Mutating a minibinder against a putative zinc protease domain

The target is a putative ATP-dependent zinc protease domain-containing protein from Pseudomonadota.

Target sequence: MLVVGWQERVDLPLLGLTNLKAKIDTGARTSALHATEIVTFERDGMPWVHFHTRFDDDARDTDVECPILERRDVKNTSGIPETRIVIRTKLRIASRLWRIDLSLTERSEMKFRMIVGRTALRRHSILVNPSKRNLTTPTSAGAPDRKRTAT

Starting binder: SWLLIQIEFASMKFLKRMLERLEMLLRKVRRRKRESAGDSEKQRELSEMERELEEIIAMVRRAMRRKQ

The starting design has 68 residues and three helices. Helix 1 lies against the target's Met46, Trp48 and Pro67, and the following loop meets target Glu65. Helix 2 runs past target Leu14 and Asp63, while helix 3 covers the stretch from Lys90 to Leu97. All structures and binding effects here are computed, and none is measured. Each mutant is built on, and compared with, the best design so far, called the template.

1. For binding to the target, A10N with R21L is predicted to be strongly detrimental. In the template, loop residue Ala10 only grazes the target, while Arg21 in helix 2 rests on target Gly16 and Thr18. The mutant has no reliable pose, and either mutation could be responsible.

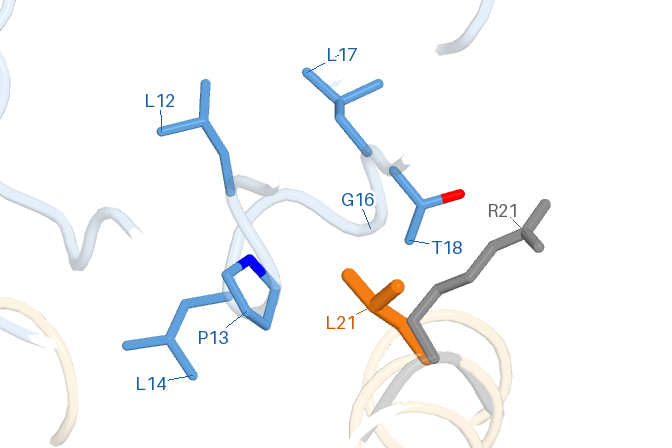
R21L overlaid on the template's pose near target Gly16 and Thr18, with the old side chain gray, the new one orange and target residues blue. Dashes in these pictures mark polar contacts in a single prediction; the text counts only contacts that most of the models share.

2. Predicted binding with F9H improves. Phe9, in helix 1, lies against target Arg43, Asp44, Met46 and Trp48. Histidine keeps most of that packing and the backbone hydrogen bond to Arg43, and adds a hydrogen bond to Asp44. A polar ring probably suits this partly charged patch. F9H joins the template.

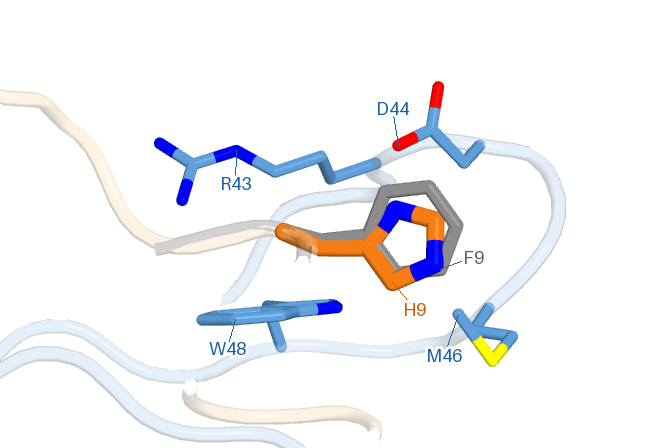
F9H beside target Arg43, Asp44, Met46 and Trp48.

3. The E45D mutant's predicted affinity is maintained. In helix 3, Glu45 forms a salt bridge with target Arg96, whereas the shorter aspartate rests against Ser95. The bridge appears dispensable, but with nothing gained, the template stays.

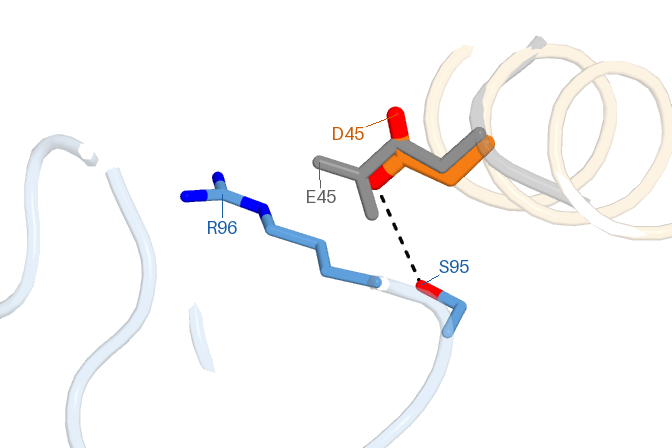
E45D beside target Ser95 and Arg96.

4. Our model suggests that F14I has little effect on recognition of the target. The binder's Phe14, in helix 2, covers target Leu15, Val64 and Glu65, and the smaller isoleucine reaches only Glu65. Binder Trp2 also shifts toward target Leu14, Thr89 and Lys90. The ring seems optional, though the template keeps it.

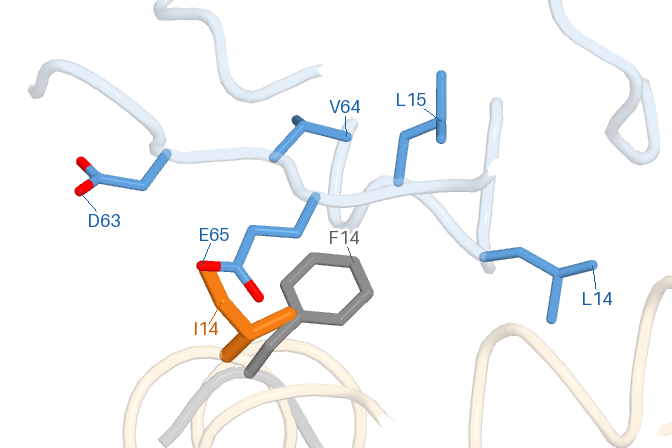
F14I near target Leu15, Val64 and Glu65.

5. For binding, S11R with L22M is expected to be very harmful. Loop residue Ser11 hydrogen-bonds to target Glu65 through both backbone and side chain, and Leu22 in helix 2 touches target Pro13. Arginine could in principle pair with Glu65, but no dependable pose emerges, and the two effects cannot be separated.

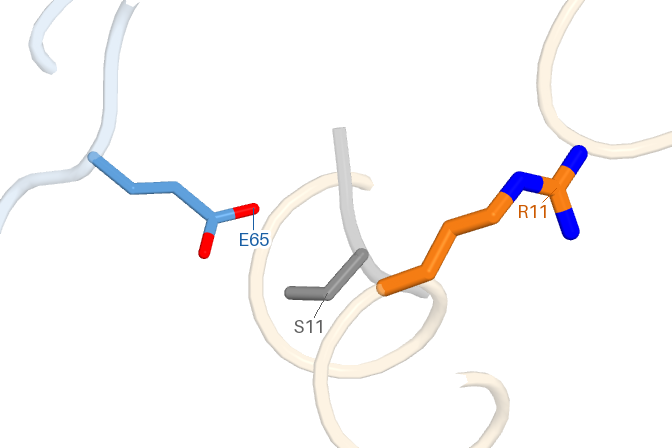
S11R overlaid on the template's pose beside target Glu65.

6. Modelled binding with S11K and R17N worsens sharply. Lysine replaces the serine facing target Glu65. In helix 2, asparagine replaces an arginine that forms a salt bridge and a hydrogen bond with target Asp63. The model cannot place this mutant with confidence, leaving each mutation's share unclear.

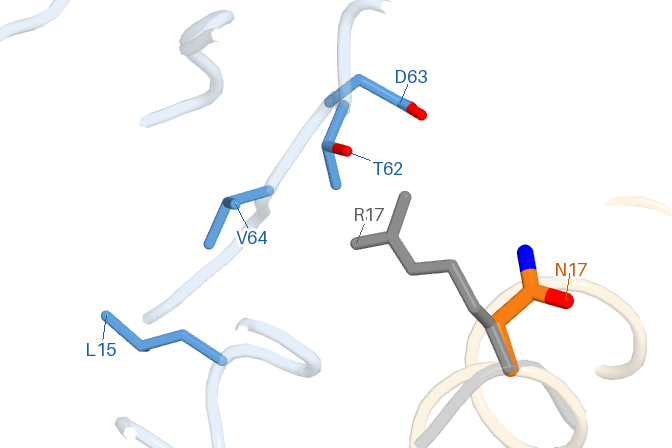
R17N overlaid on the template's pose near target Thr62, Asp63 and Val64.

7. The S11Q mutant's computed affinity drops steeply. This mutation alone leaves no credible pose, although glutamine, like serine, could hydrogen-bond to target Glu65. Every replacement for Ser11 has been longer, which suggests that the loop needs a small residue to sit against the target.

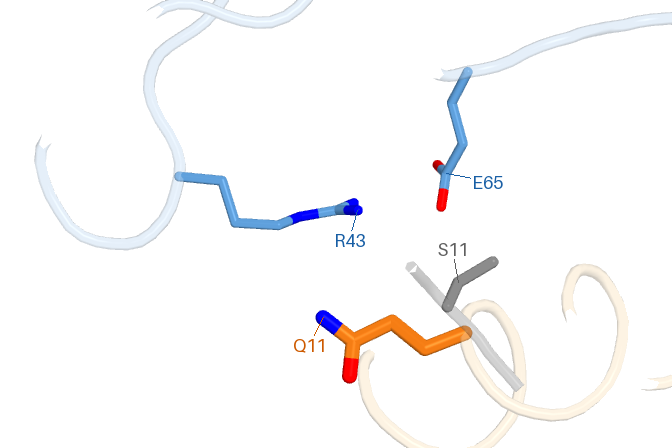
S11Q overlaid on the template's pose near target Arg43 and Glu65.

8. Our model suggests that I56Q greatly hinders recognition. Ile56, in helix 3, leans on target Lys90, while glutamine only brushes Leu14, Lys90 and Leu97. Binder Arg17 also loses its salt bridge to target Asp63. A polar amide may fit poorly among these leucines and the lysine's hydrocarbon stem, or weaken the binder's own helical packing.

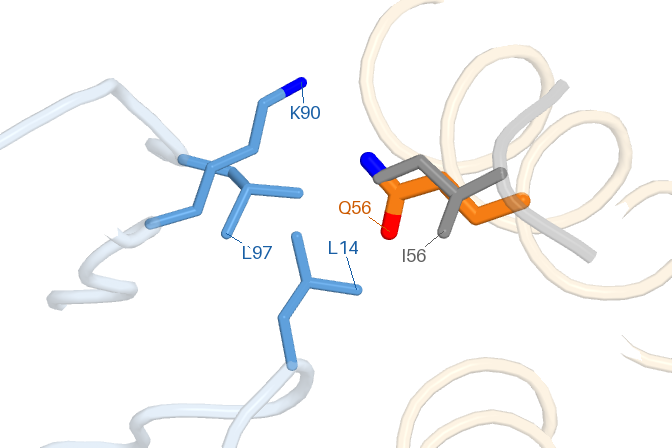
I56Q near target Leu14, Lys90 and Leu97.

9. For binding, Q6H with M49Q is predicted to be beneficial. In helix 1, His6 gives up glutamine's hydrogen bond to the backbone of target Leu14, keeps the one to Glu65, and adds packing against Leu14 and Trp48. In helix 3, Gln49 retains methionine's contacts and adds hydrogen bonds to target Arg92 and the backbone of Ser95 and Arg96. Binder Trp2 also moves toward target Leu14, Thr89 and Lys90. Either mutation could drive the gain, and both enter the template.

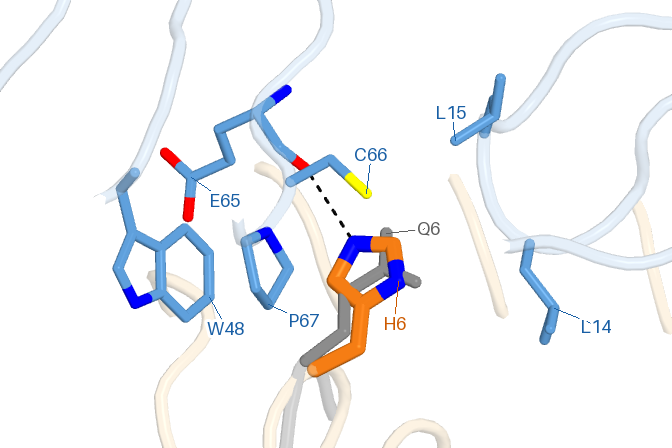
Q6H among target Leu14, Trp48, Glu65, Cys66 and Pro67.

10. Predicted binding with K13W holds. Lys13, in helix 2, has no lasting target contact in the template. Tryptophan reaches target His50, Asp63 and Glu65, but binder Arg17 loses its salt bridge to Asp63. These changes may cancel, and the mutation is not kept.

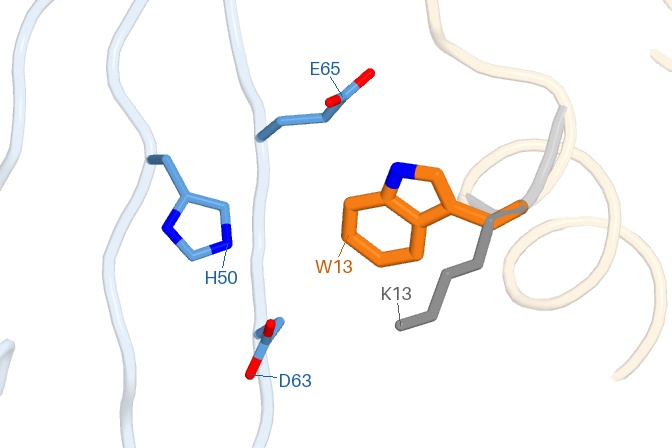
K13W beside target His50, Asp63 and Glu65.

11. The V29W mutant's modelled affinity is essentially unchanged. Val29, in helix 2, hardly reaches target Arg92, whereas tryptophan lies against Arg92 and Ser95. Elsewhere, binder Lys13 pairs with target Asp63 and Ser11 loses its hydrogen bonds to Glu65, hinting that serine's size matters more than those bonds. The template stays.

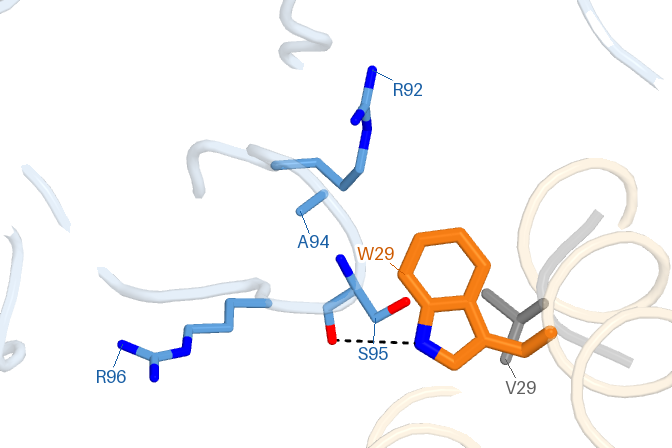
V29W near target Arg92 and Ser95.

12. Our model suggests that L25H severely impairs recognition. Leu25, in helix 2, nestles against target Asp11, Pro13 and Arg92. Histidine touches Asp11 and Thr18 instead, and the whole pose shifts. Nonpolar contact with the proline and the arginine's stem probably helps hold this helix in place.

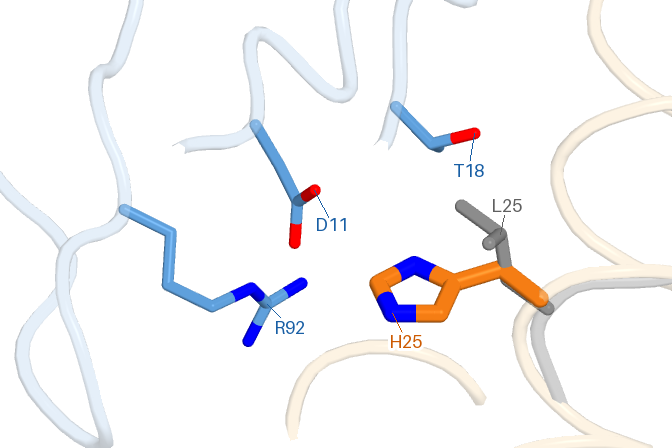
L25H near target Asp11, Thr18 and Arg92, with the template overlaid on the new pose.

13. For binding, M18W is predicted to be detrimental. Met18, in helix 2, sits on target Leu14, but tryptophan only skims the area. Binder His6 also loses Leu14, and Ser11 loses its hydrogen bonds to target Glu65. The rigid ring is probably too bulky for a space that flexible methionine fits.

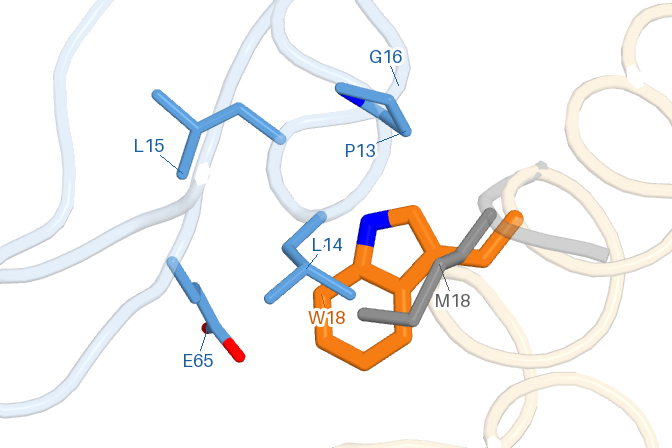
M18W near target Pro13, Leu14, Leu15 and Gly16.

14. Computed binding with W2D and H6F worsens. In helix 1, Trp2 spreads across target Leu14, Arg88, Thr89, Lys90 and Arg99, while aspartate scarcely reaches Arg88. Phe6 keeps histidine's packing but cannot make its hydrogen bond to the backbone of target Glu65. Either loss could contribute.

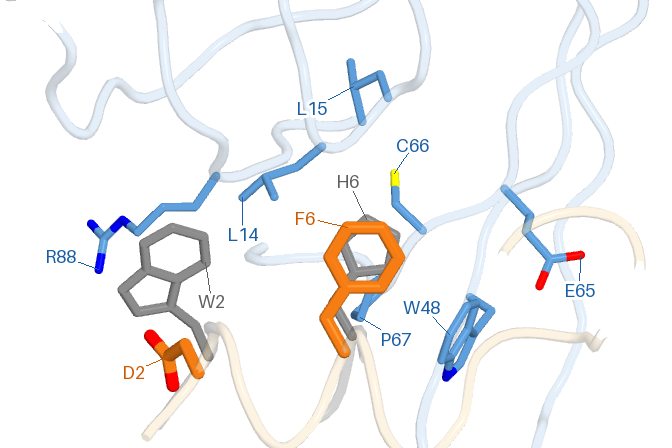
W2D and H6F near target Leu14, Trp48, Glu65, Pro67 and Arg88.

15. With F14R and Q49E, predicted affinity is maintained. The binder's Arg14 gives up phenylalanine's contact with target Leu15 and forms salt bridges with Asp63 and Glu65. Glu49 pairs with target Arg92 but loses glutamine's hydrogen bonds to the Ser95 and Arg96 backbone. Binder His6, His9 and Ser11 also lose hydrogen bonds, perhaps offsetting the new charge pairs. Neither mutation is kept.

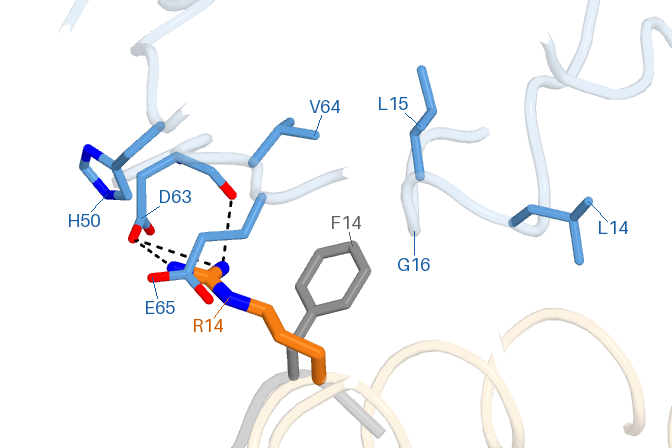
F14R beside target Asp63, Val64 and Glu65.

16. Our model suggests that R17L with L25F hinders recognition. The binder's Leu17 cannot make arginine's salt bridge or hydrogen bond to target Asp63, while Phe25 keeps leucine's contacts with target Asp11, Pro13 and Arg92. The lost polar contacts are a plausible cause, but the larger ring may also contribute.

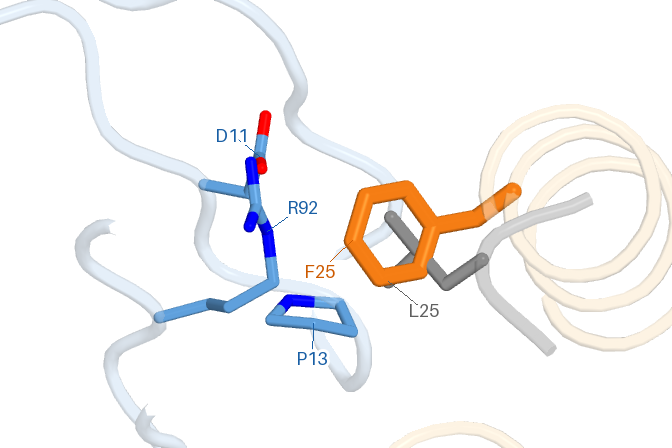
L25F beside target Asp11, Pro13 and Arg92.

The best design overall is mutant 9, carrying Q6H, F9H and M49Q. It has a confidently modelled interface and is predicted to bind far better than the starting design.

Final binder: SWLLIHIEHASMKFLKRMLERLEMLLRKVRRRKRESAGDSEKQRELSEQERELEEIIAMVRRAMRRKQ

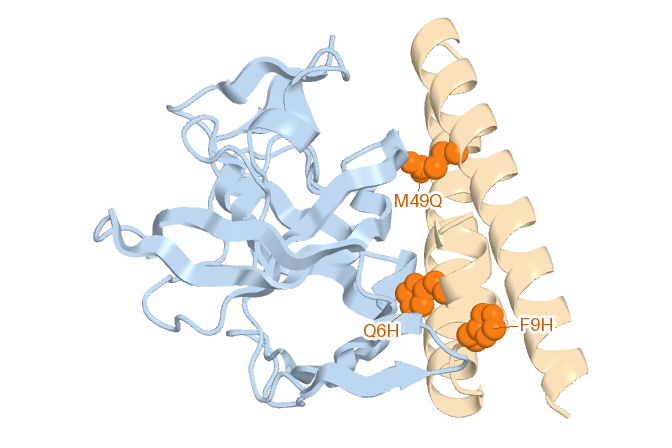
The final complex, with the target pale blue, the binder pale orange and side chains that differ from the start as orange spheres.

The predictions favor side chains that pack and hydrogen-bond at once. The clearest case is binder His9 beside target Asp44 and Trp48. His6 near target Glu65 and Gln49 near Arg92 and Ser95 follow the same pattern, though their benefit is seen only as a pair.

They also favor a small serine at binder position 11 and nonpolar side chains of moderate size along the target's Pro13, Leu14 and Lys90, supplied by Met18, Leu25 and Ile56. The binder's broad Trp2 and its Arg17, facing target Asp63, look worth keeping, though neither is changed alone. Binder positions 13, 14, 29 and 45 are more forgiving, but extra contacts there bring no clear predicted gain. The changes to avoid are a long side chain at 11, a bulky ring at 18, and polar replacements at 25 or 56.